Edits to a minibinder against an Enterococcus LytR/AlgR family response regulator

Target sequence: MFKIAICNDAEEINSQIEAFIHAYSLDSYKVDVFSDSYSLIQSLKNNDHMLYFLNIEKDNQGIEVAKTVRKYNLNAFIVFLANHKKYMSEIFEIRTFDYVLKPVTKERIFRIMDDISRLLNLNKKQFVFFS

Starting binder sequence: MDEKIVIEVEIDENGEITIDLEVKLINEDGEEVEVGELVYYNLKDGGESIKPAKMSPKISKEKFLELFKKAEEVLEEVKKSL

A model of the two together, with the target as the first chain:
Amino acid sequence: MFKIAICNDAEEINSQIEAFIHAYSLDSYKVDVFSDSYSLIQSLKNNDHMLYFLNIEKDNQGIEVAKTVRKYNLNAFIVFLANHKKYMSEIFEIRTFDYVLKPVTKERIFRIMDDISRLLNLNKKQFVFFS
Amino acid sequence: MDEKIVIEVEIDENGEITIDLEVKLINEDGEEVEVGELVYYNLKDGGESIKPAKMSPKISKEKFLELFKKAEEVLEEVKKSL
């Protein structure tokens, strides 16, 4: 099962992204929504999410979360959501997959999911995980 | 060492814009060394995103940031012309 983590302090944005992912594919993804960075970080010890949607608006808190994610998973896809381009150097260092300027649209989410699916060669197929 | 910024602009049939921005250093032999790449997207519904594609391990973080600050200025000028 391809697992997706969403961590943004705006609940409306989290709900929108979750809805867009479900509209993209009805049954291929498991979406976990985290209301704060602390709960996401605590989850890293027991979870193997492959895609992260992270907010980068409050100071550099989202950047620090992403650095922590990288300590646990070098291959995870990290997508930032932001109102500005302030942290460009950090997004290169983290190996960010995409940096999305708000507002976040269905079409943008669909393109992100298409790009990831092509990279993994996973066109709506079930994922096989060894655990 | 000299700096070269290469910009490729694509506008597809739906009016969506892709800008591929490459930053290169030119060594003393005239050879180009790519030190970074960034791709900018503007979707038909007004959505914008930036995909950081490459960061060379052969330059310092400080030099990389300096070059990409210059590259962002060029990118903004290109966007104004569209």
């Amino acid at each position: 099962m391809f697992k997706i983590a969403i961590c943004n302090d705006a609940e409306e944005i989290n709900s929108q992204i979750e809805a867009f992912i479900h509209a993209y594919s009805l049954d291929s993804y498991k979406v976990d929504v985290f209301s704060d960075s602390y709960s996401l970080i605590q989850s890293l010890k027991n979870n193997d999410h492959m895609l992260y949607f992270l907010n980068i608006e409050k100071d550099n808190q989202g950047i620090e979360v992403a650095k922590t994610v990288r300590k646990y998973n070098l291959n995870a896809f990290i997508v930032f959501l932001a109102n500005h381009k302030k942290y460009m150097s950090e997004i290169f260092e983290i190996r960010t997959f995409d940096y999305v300027l708000k507002p976040v649209t269905k079409e943008r989410i669909f393109r992100i999911m298409d790009d990831i699916s092509r990279l993994l060669n996973l066109n709506k197929k079930q994922f096989v995980f060894f655990s | 060492m000299d700096e070269k910024i290469v910009i490729e602009v694509e506008i597809d049939e739906n009016g969506e814009i892709t800008i591929d921005l490459e930053v290169k250093l030119i060594n003393e032999d005239g050879e180009e060394v790519e030190v970074g790449e960034l791709v900018y997207y503007n979707l038909k519904d007004g959505g914008e995103s930036i995909k950081p594609a490459k960061m060379s391990p052969k330059i310092s973080k400080e030099k990389f940031l300096e070059l990409f600050k210059k590259a962002e200025e060029v990118l903004e000028e290109v966007k104004k012309s569209l």

The target was a LytR/AlgR family response regulator transcription factor from Enterococcus, possibly a single domain of it, and the binder was an 82-residue minibinder. All structures and binding effects described here were computed, and none was measured.

The site ran along a target strand, D98 to L101. To one side lay a largely nonpolar surface around M88, I91 and F92, and to the other a charged helix bearing E107, R108, R111 and D115. In the starting design, the binder's fourth strand paired with the target strand through backbone hydrogen bonds, from binder E48 to target L101 and from binder I50 to target Y99. The binder's helix lay over target S89 and F92, and its third strand reached the charged helix. Each trial was built on the current lead, meaning the best design up to that point, and compared with it. All edits were to the binder.

Trial 1. In the presence of G47S+M55Y, predicted binding to the target appeared enhanced. Position 47, on the fourth strand, had no steady target contact as either glycine or serine. In the loop after that strand, M55 had rested on target F92, whereas Y55 only grazed it. The binder settled into a different pose, in which its Y40 lay against target R108 and R111, its E48 formed a salt bridge with target K85, and its F68 left target F92. The edited residues' own contacts did not explain the gain, which may have come from the repositioning. Both edits were carried forward.

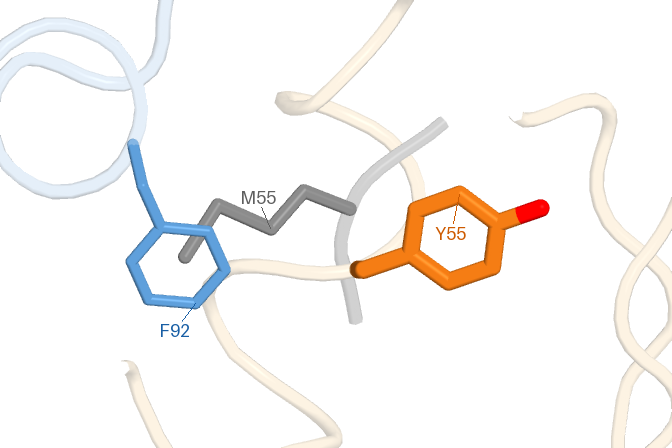
M55Y beside target F92, with the old binder laid onto the new pose; in the close-ups the old side chain is gray, the new one orange and target residues blue. Dashes in these pictures mark polar contacts in a single prediction; the text follows the consensus of the predictions, so the two can differ.

Trial 2. Once E37R+F68L was introduced, the modelled interaction weakened. E37, on the third strand, had formed a salt bridge with target R111, while R37 carried the same charge as that partner and found no steady contact. On the helix, F68 had covered target K85 and M88, but the smaller leucine reached only M88. Binder I50 also lost its packing against target Y99, and binder F64 its packing against M88. Either the charge reversal or the reduced bulk could have been responsible. The lead was unchanged.

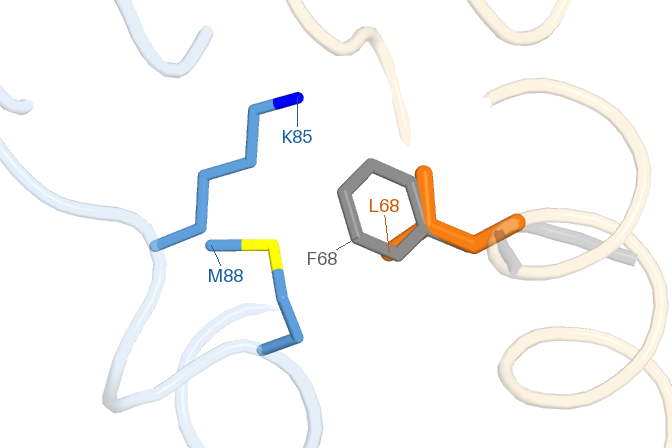
F68L with target K85 and M88.

Trial 3. E72D was predicted to be about neutral for binding. This helix position formed a salt bridge with target K85 as both glutamate and aspartate. The flexible lysine could presumably accommodate an acid shorter by one methylene. The edit was not adopted.

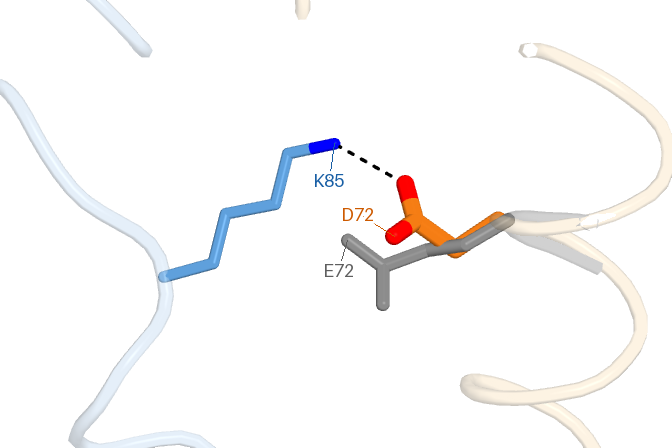
E72D with target K85.

Trial 4. K51I amounted to a large downgrade to predicted binding. K51, on the fourth strand, had lain against target D98 and formed salt bridges with D98 and D115, although it also sat near the positive R108 and R111. With isoleucine there, the binder could no longer be placed on the target with confidence. A short, branched hydrocarbon can neither reach nor neutralize those acids, and that loss apparently outweighed any relief of repulsion. K51 was retained.

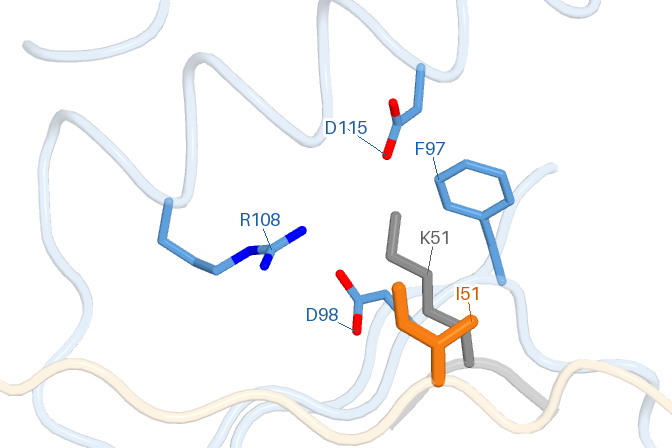
K51I with target F97, D98, R108 and D115.

Trial 5. Our model estimated that I59R+F64E sharply diminished binding. I59, in the loop before the helix, had touched target F92, and F64, on the helix, had covered M88 and F92. The variant had no reliable bound arrangement. Both edits put a charge against a nonpolar surface, where shedding water is costly unless an opposite charge is close by. That was a likely cause, though the two edits could not be separated. Both were discarded.

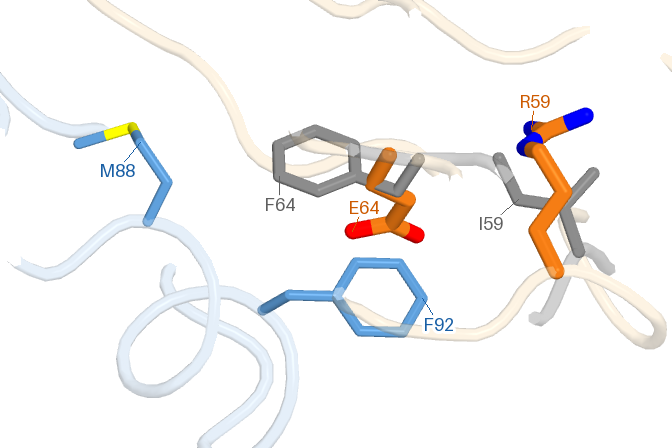
F64E and I59R with target M88 and F92, the variant laid onto the earlier design's pose.

Trial 6. With Y41E present, binding appeared enhanced in the prediction. Y41, on the third strand, had made no steady contact, while E41 formed a salt bridge with target R108 despite lying near the negative D115. The pose moved, giving up the contacts of binder Y40 with both target arginines and the salt bridge from binder E48 to K85. In exchange, binder E16 paired with target R111, binder L38 met F92, and binder L43 met E107. An acid facing the arginines seemed to suit this side of the site. Y41E joined the current lead.

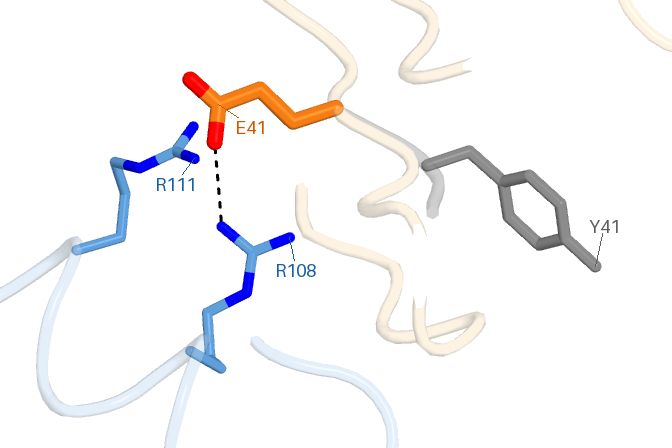
Y41E with target R108 and R111.

Trial 7. Once L43F+I50A was introduced, the predicted interaction weakened greatly. L43, on the third strand, had lain across target E107, R108 and R111, whose side chains have nonpolar stems, and the bulkier phenylalanine kept only the arginines. On the fourth strand, A50 preserved the backbone hydrogen bond to target Y99 but lost the isoleucine's packing against K85 and M88. Binder K51 also lost its salt bridge to D98. The result suggested that strand pairing needs well-fitted side chains around it, without showing which edit cost more. Neither was kept.

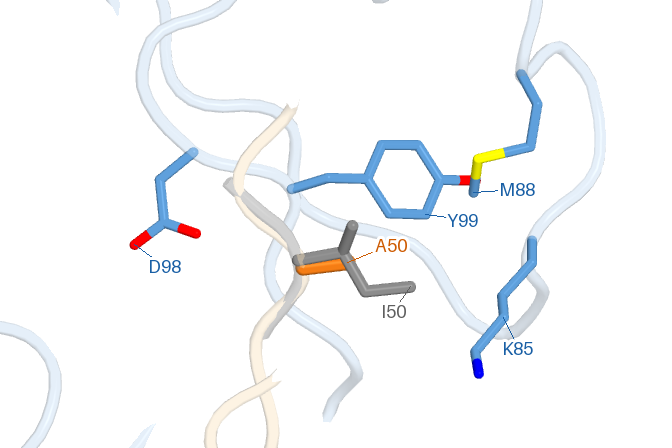
I50A with target K85, M88, D98 and Y99.

Trial 8. E41Y+E48L was strongly unfavorable for computed binding. Restoring tyrosine at 41 removed the salt bridge to target R108. The pose shifted so that binder Y40 returned to the arginines, and the contacts that binder E16, L38 and L43 had gained in trial 6 disappeared. On the fourth strand, L48 kept both the backbone hydrogen bond and the packing that E48 had made with target L101. The reversal at 41 probably explained part of the drop, although an added cost from the leucine could not be excluded. The current lead stood.

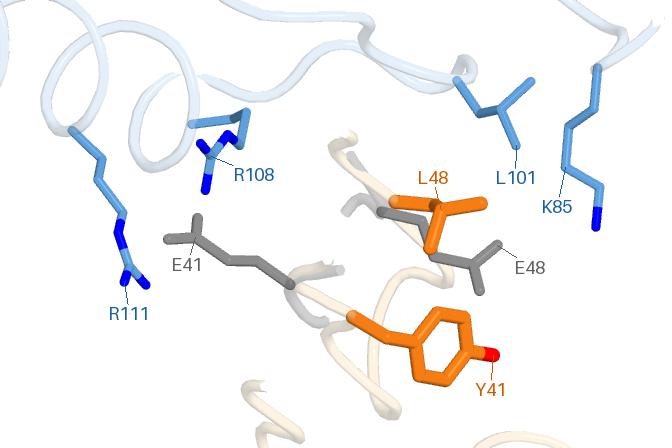
E48L and E41Y with target K85, L101, R108 and R111.

Trial 9. E41Q came out as a downgrade to predicted binding. Glutamine is nearly the same shape as glutamate, and it still reached target R108, through side-chain and backbone hydrogen bonds. Being neutral, it gave up the salt bridge along with the repulsion from D115. The comparison implied that the negative charge itself was useful here, beyond the ability to hydrogen bond. E41 stayed.

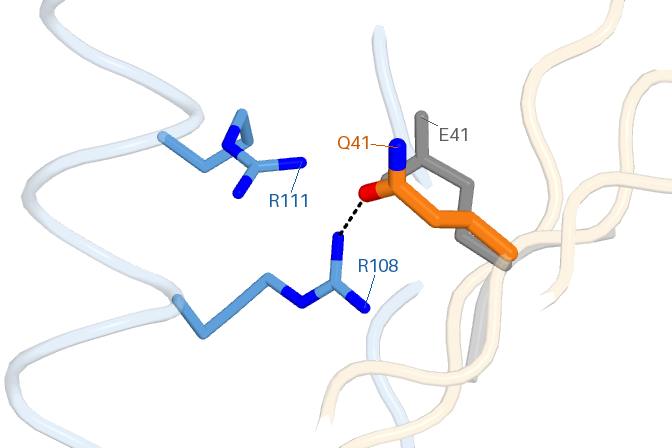
E41Q with target R108 and R111.

Trial 10. Our model estimated that S47E+K61H greatly reduced binding. In the current lead, S47 had come to make side-chain and backbone hydrogen bonds with target R108, and K61, on the helix, lay against target E93 in a salt bridge. No dependable placement emerged for the variant. Histidine is shorter than lysine and mostly uncharged, so it may have failed to hold E93. Glutamate might have been too large for the serine's place, even beside an arginine. Neither explanation was tested alone, and the pair was dropped.

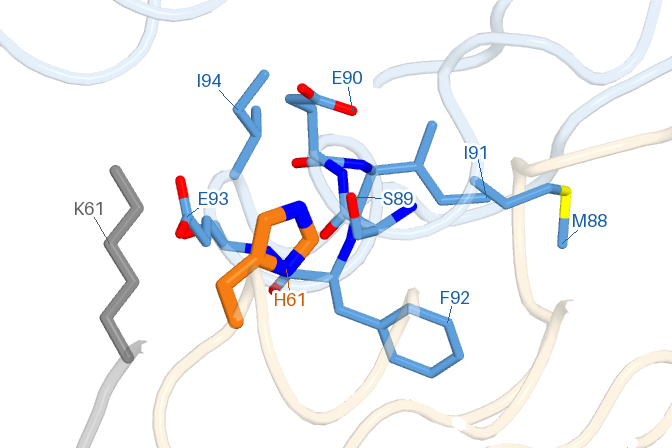
K61H with target residues M88 through I94, the variant laid onto the earlier design's pose.

Trial 11. In the presence of E48I+K51L, modelled binding appeared much diminished. Unlike the leucine of trial 8, I48 lost the backbone hydrogen bond and packing with target L101, and it only brushed K85 and Y99. L51 gave up the lysine's salt bridge to target D98 and had just a glancing contact with F97. The binder moved, and its L38, E41 and L43 lost their contacts with target F92, R108 and E107, respectively. Since K51I alone had been very costly, removing the lysine was a plausible cause, with the disturbed strand pairing perhaps adding to it. Neither edit was carried forward.

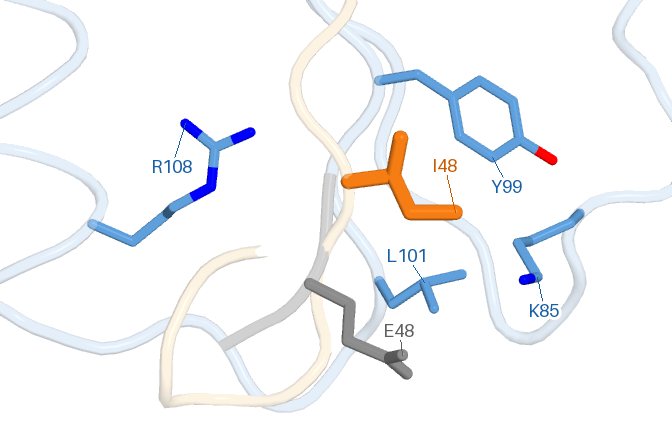
E48I with target K85, Y99, L101 and R108.

Trial 12. Once A53R+K54V was introduced, the predicted interaction strengthened. Both positions sat at the end of the fourth strand. A53 had made no steady contact, whereas R53 lay against target F97 and hydrogen bonded to its backbone. K54 had only skimmed target F92, while V54 settled against F92 and R95. Binder I59 and K61 also gained contact with F92, though L38 and P52 lost theirs, and K51 lost its salt bridge to D98. Arginine offers long reach and hydrogen bond donors, and valine suits both a strand and an aromatic neighbor, so either could have helped. Both entered the current lead.

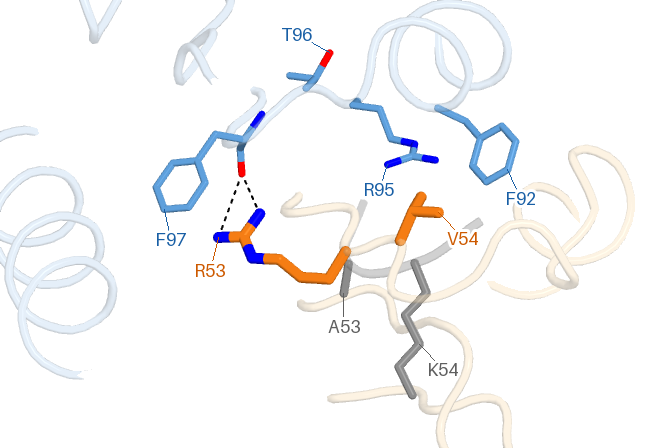
K54V and A53R with target F92, R95, T96 and F97.

Trial 13. D2G+L43M was predicted to be unfavorable for binding. Position 2, on the first strand, had no steady target contact before or after. M43 kept the leucine's contacts with target E107 and R108 and added R111, so the contacts did not account for the decline. Glycine can loosen a strand, and methionine has more flexibility to give up on binding than leucine, but both were only possibilities. The lead remained as it was.

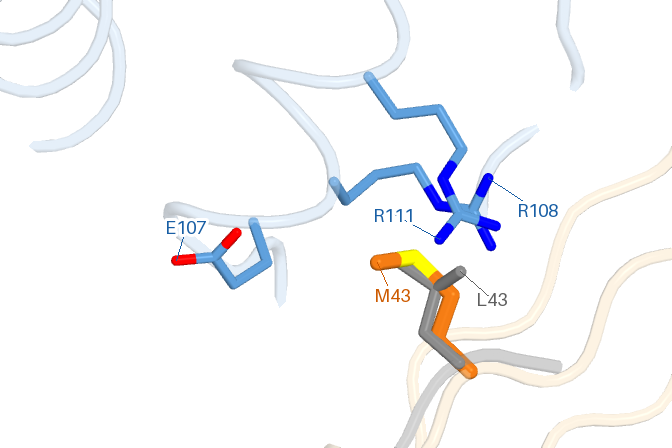
L43M with target E107, R108 and R111.

Trial 14. I59L+S60T proved a roughly neutral pair of edits for computed binding. In the loop before the helix, leucine rested on target F92 as isoleucine had, and threonine, like serine, scarcely met it. Binder P52 lost contact with target I91 at no evident cost. The loop appeared to tolerate swaps that preserved its chemistry. These were not adopted.

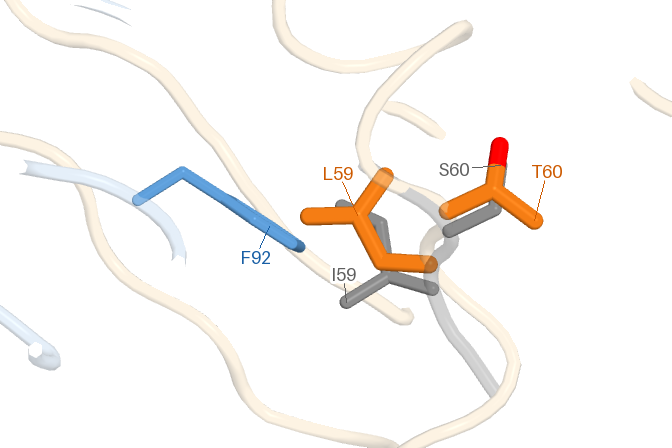
I59L and S60T with target F92.

Trial 15. Our model estimated that E41D+K61R diminished binding. Both edits conserved charge and kept their salt bridges, D41 with target R108 and R61 with target E93. However, R61 lost the lysine's packing against S89, F92 and E93. Binder V54 and I59 left F92 as L38, P52 and F68 moved onto it, and binder K51 lost its salt bridge to D115. Side-chain length and shape therefore seemed to matter as well as charge, at one or both positions. E41 and K61 were retained.

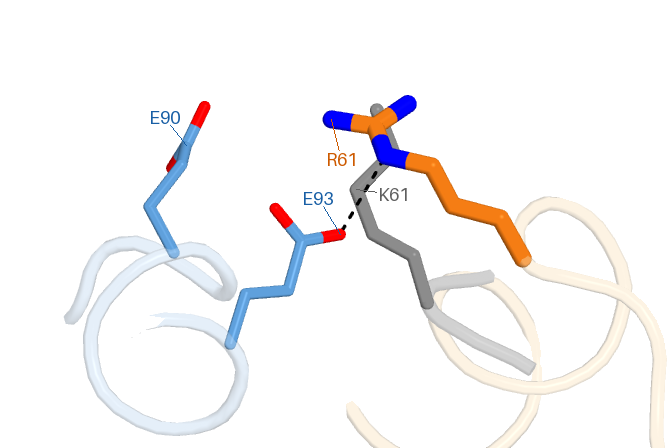
K61R with target E90 and E93, the old binder laid onto the new pose.

Trial 16. With L43M alone, predicted binding appeared greatly diminished. Methionine touched target E107 and R108 just as leucine had, but binder S49, on the neighboring strand, lost its packing against target V100 and its hydrogen bond to R108. New salt bridges from binder R53 to D115 and from binder E72 to K85 evidently did not compensate. Leucine's branched shape may have supported the surrounding interface better. This result made L43M the likelier cause of the decline in trial 13, though why that decline was smaller remained unclear. L43 stayed.

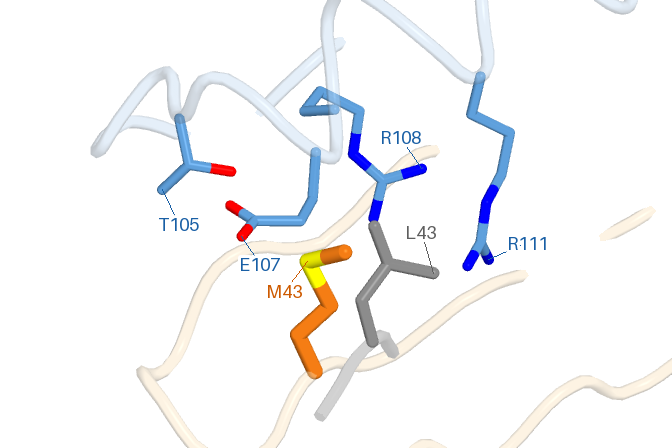
L43M with target T105, E107, R108 and R111.

Trial 17. Once R53H+Y55M was introduced, the computed interaction weakened severely. The shorter H53 lost the arginine's hydrogen bond to the backbone of target F97 and kept only a faint contact with that residue. Y55 had brushed target F130, and M55 made no steady contact. Binder V54 also came away from target R95, while binder K51 regained its salt bridge to D98. The contacts pointed mainly to position 53, but the edit at 55 undid part of trial 1 and could have contributed. Neither was kept.

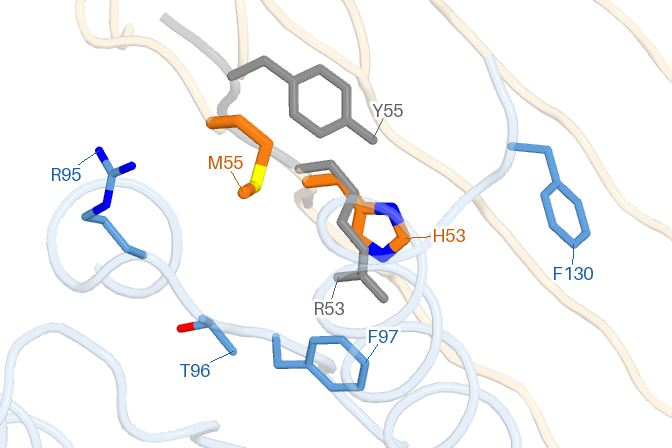
R53H and Y55M with target R95, T96, F97 and F130.

Trial 18. K61L+F64V was unfavorable for predicted binding. L61 still touched target E93 but could not form a salt bridge, and it no longer reached S89 or F92. V64 lost the phenylalanine's contacts with target M88 and F92, probably because it was too short. Binder I59 left F92 and binder L65 left M88, while binder P52 and F68 moved onto F92. Keeping position 64 nonpolar was thus not enough in this pairing, although the lost charge at 61 may also have mattered. Both edits were discarded.

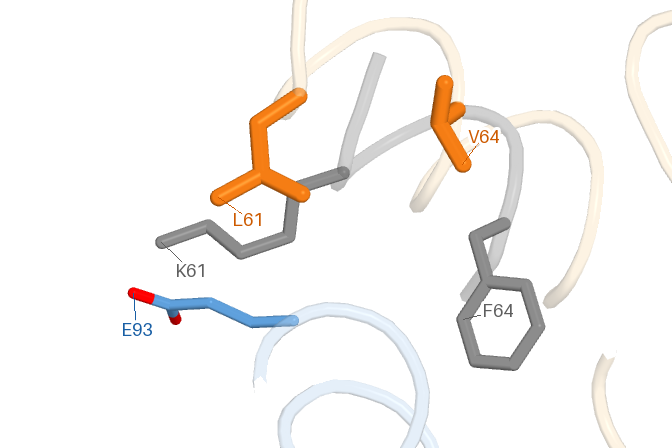
K61L and F64V with target E93, the old binder laid onto the new pose.

The best design overall was the one from trial 12, carrying Y41E+G47S+A53R+K54V+M55Y. It was predicted to bind far better than the starting design, and its interface was modelled with confidence.

Final binder sequence: MDEKIVIEVEIDENGEITIDLEVKLINEDGEEVEVGELVYENLKDGSESIKPRVYSPKISKEKFLELFKKAEEVLEEVKKSL

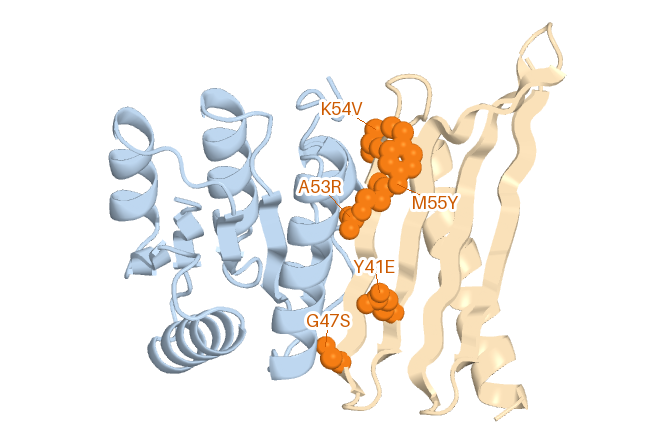
The whole final complex, with the target pale blue, the binder pale orange and side chains that differ from the start as orange spheres.

Taken together, the predictions favored a binder that paired a strand with the target's, through the backbones of binder E48 and I50 to target L101 and Y99, and matched the chemistry on either side. At the charged helix, single edits supported glutamate at binder 41 for target R108, leucine at 43 against E107 and R108, and lysine at 51 near D98 and D115. Binder S47 and S49 added small hydrogen-bonding side chains beside R108.

On the other side, the evidence came mostly from paired edits and was less specific. The predictions favored substantial nonpolar side chains over target M88 and F92, supplied by binder I50, V54, I59, F64 and F68. They also favored an arginine at binder 53 to reach the backbone of target F97, and a lysine at 61 to lie along S89 and F92 and pair with E93. Little changed with aspartate at 72 or with conservative swaps at 59 and 60. By these predictions, the things to avoid were placing charges on the M88 and F92 surface, shrinking the side chains that covered it, removing the charge at 41 or 51, and replacing L43 with methionine.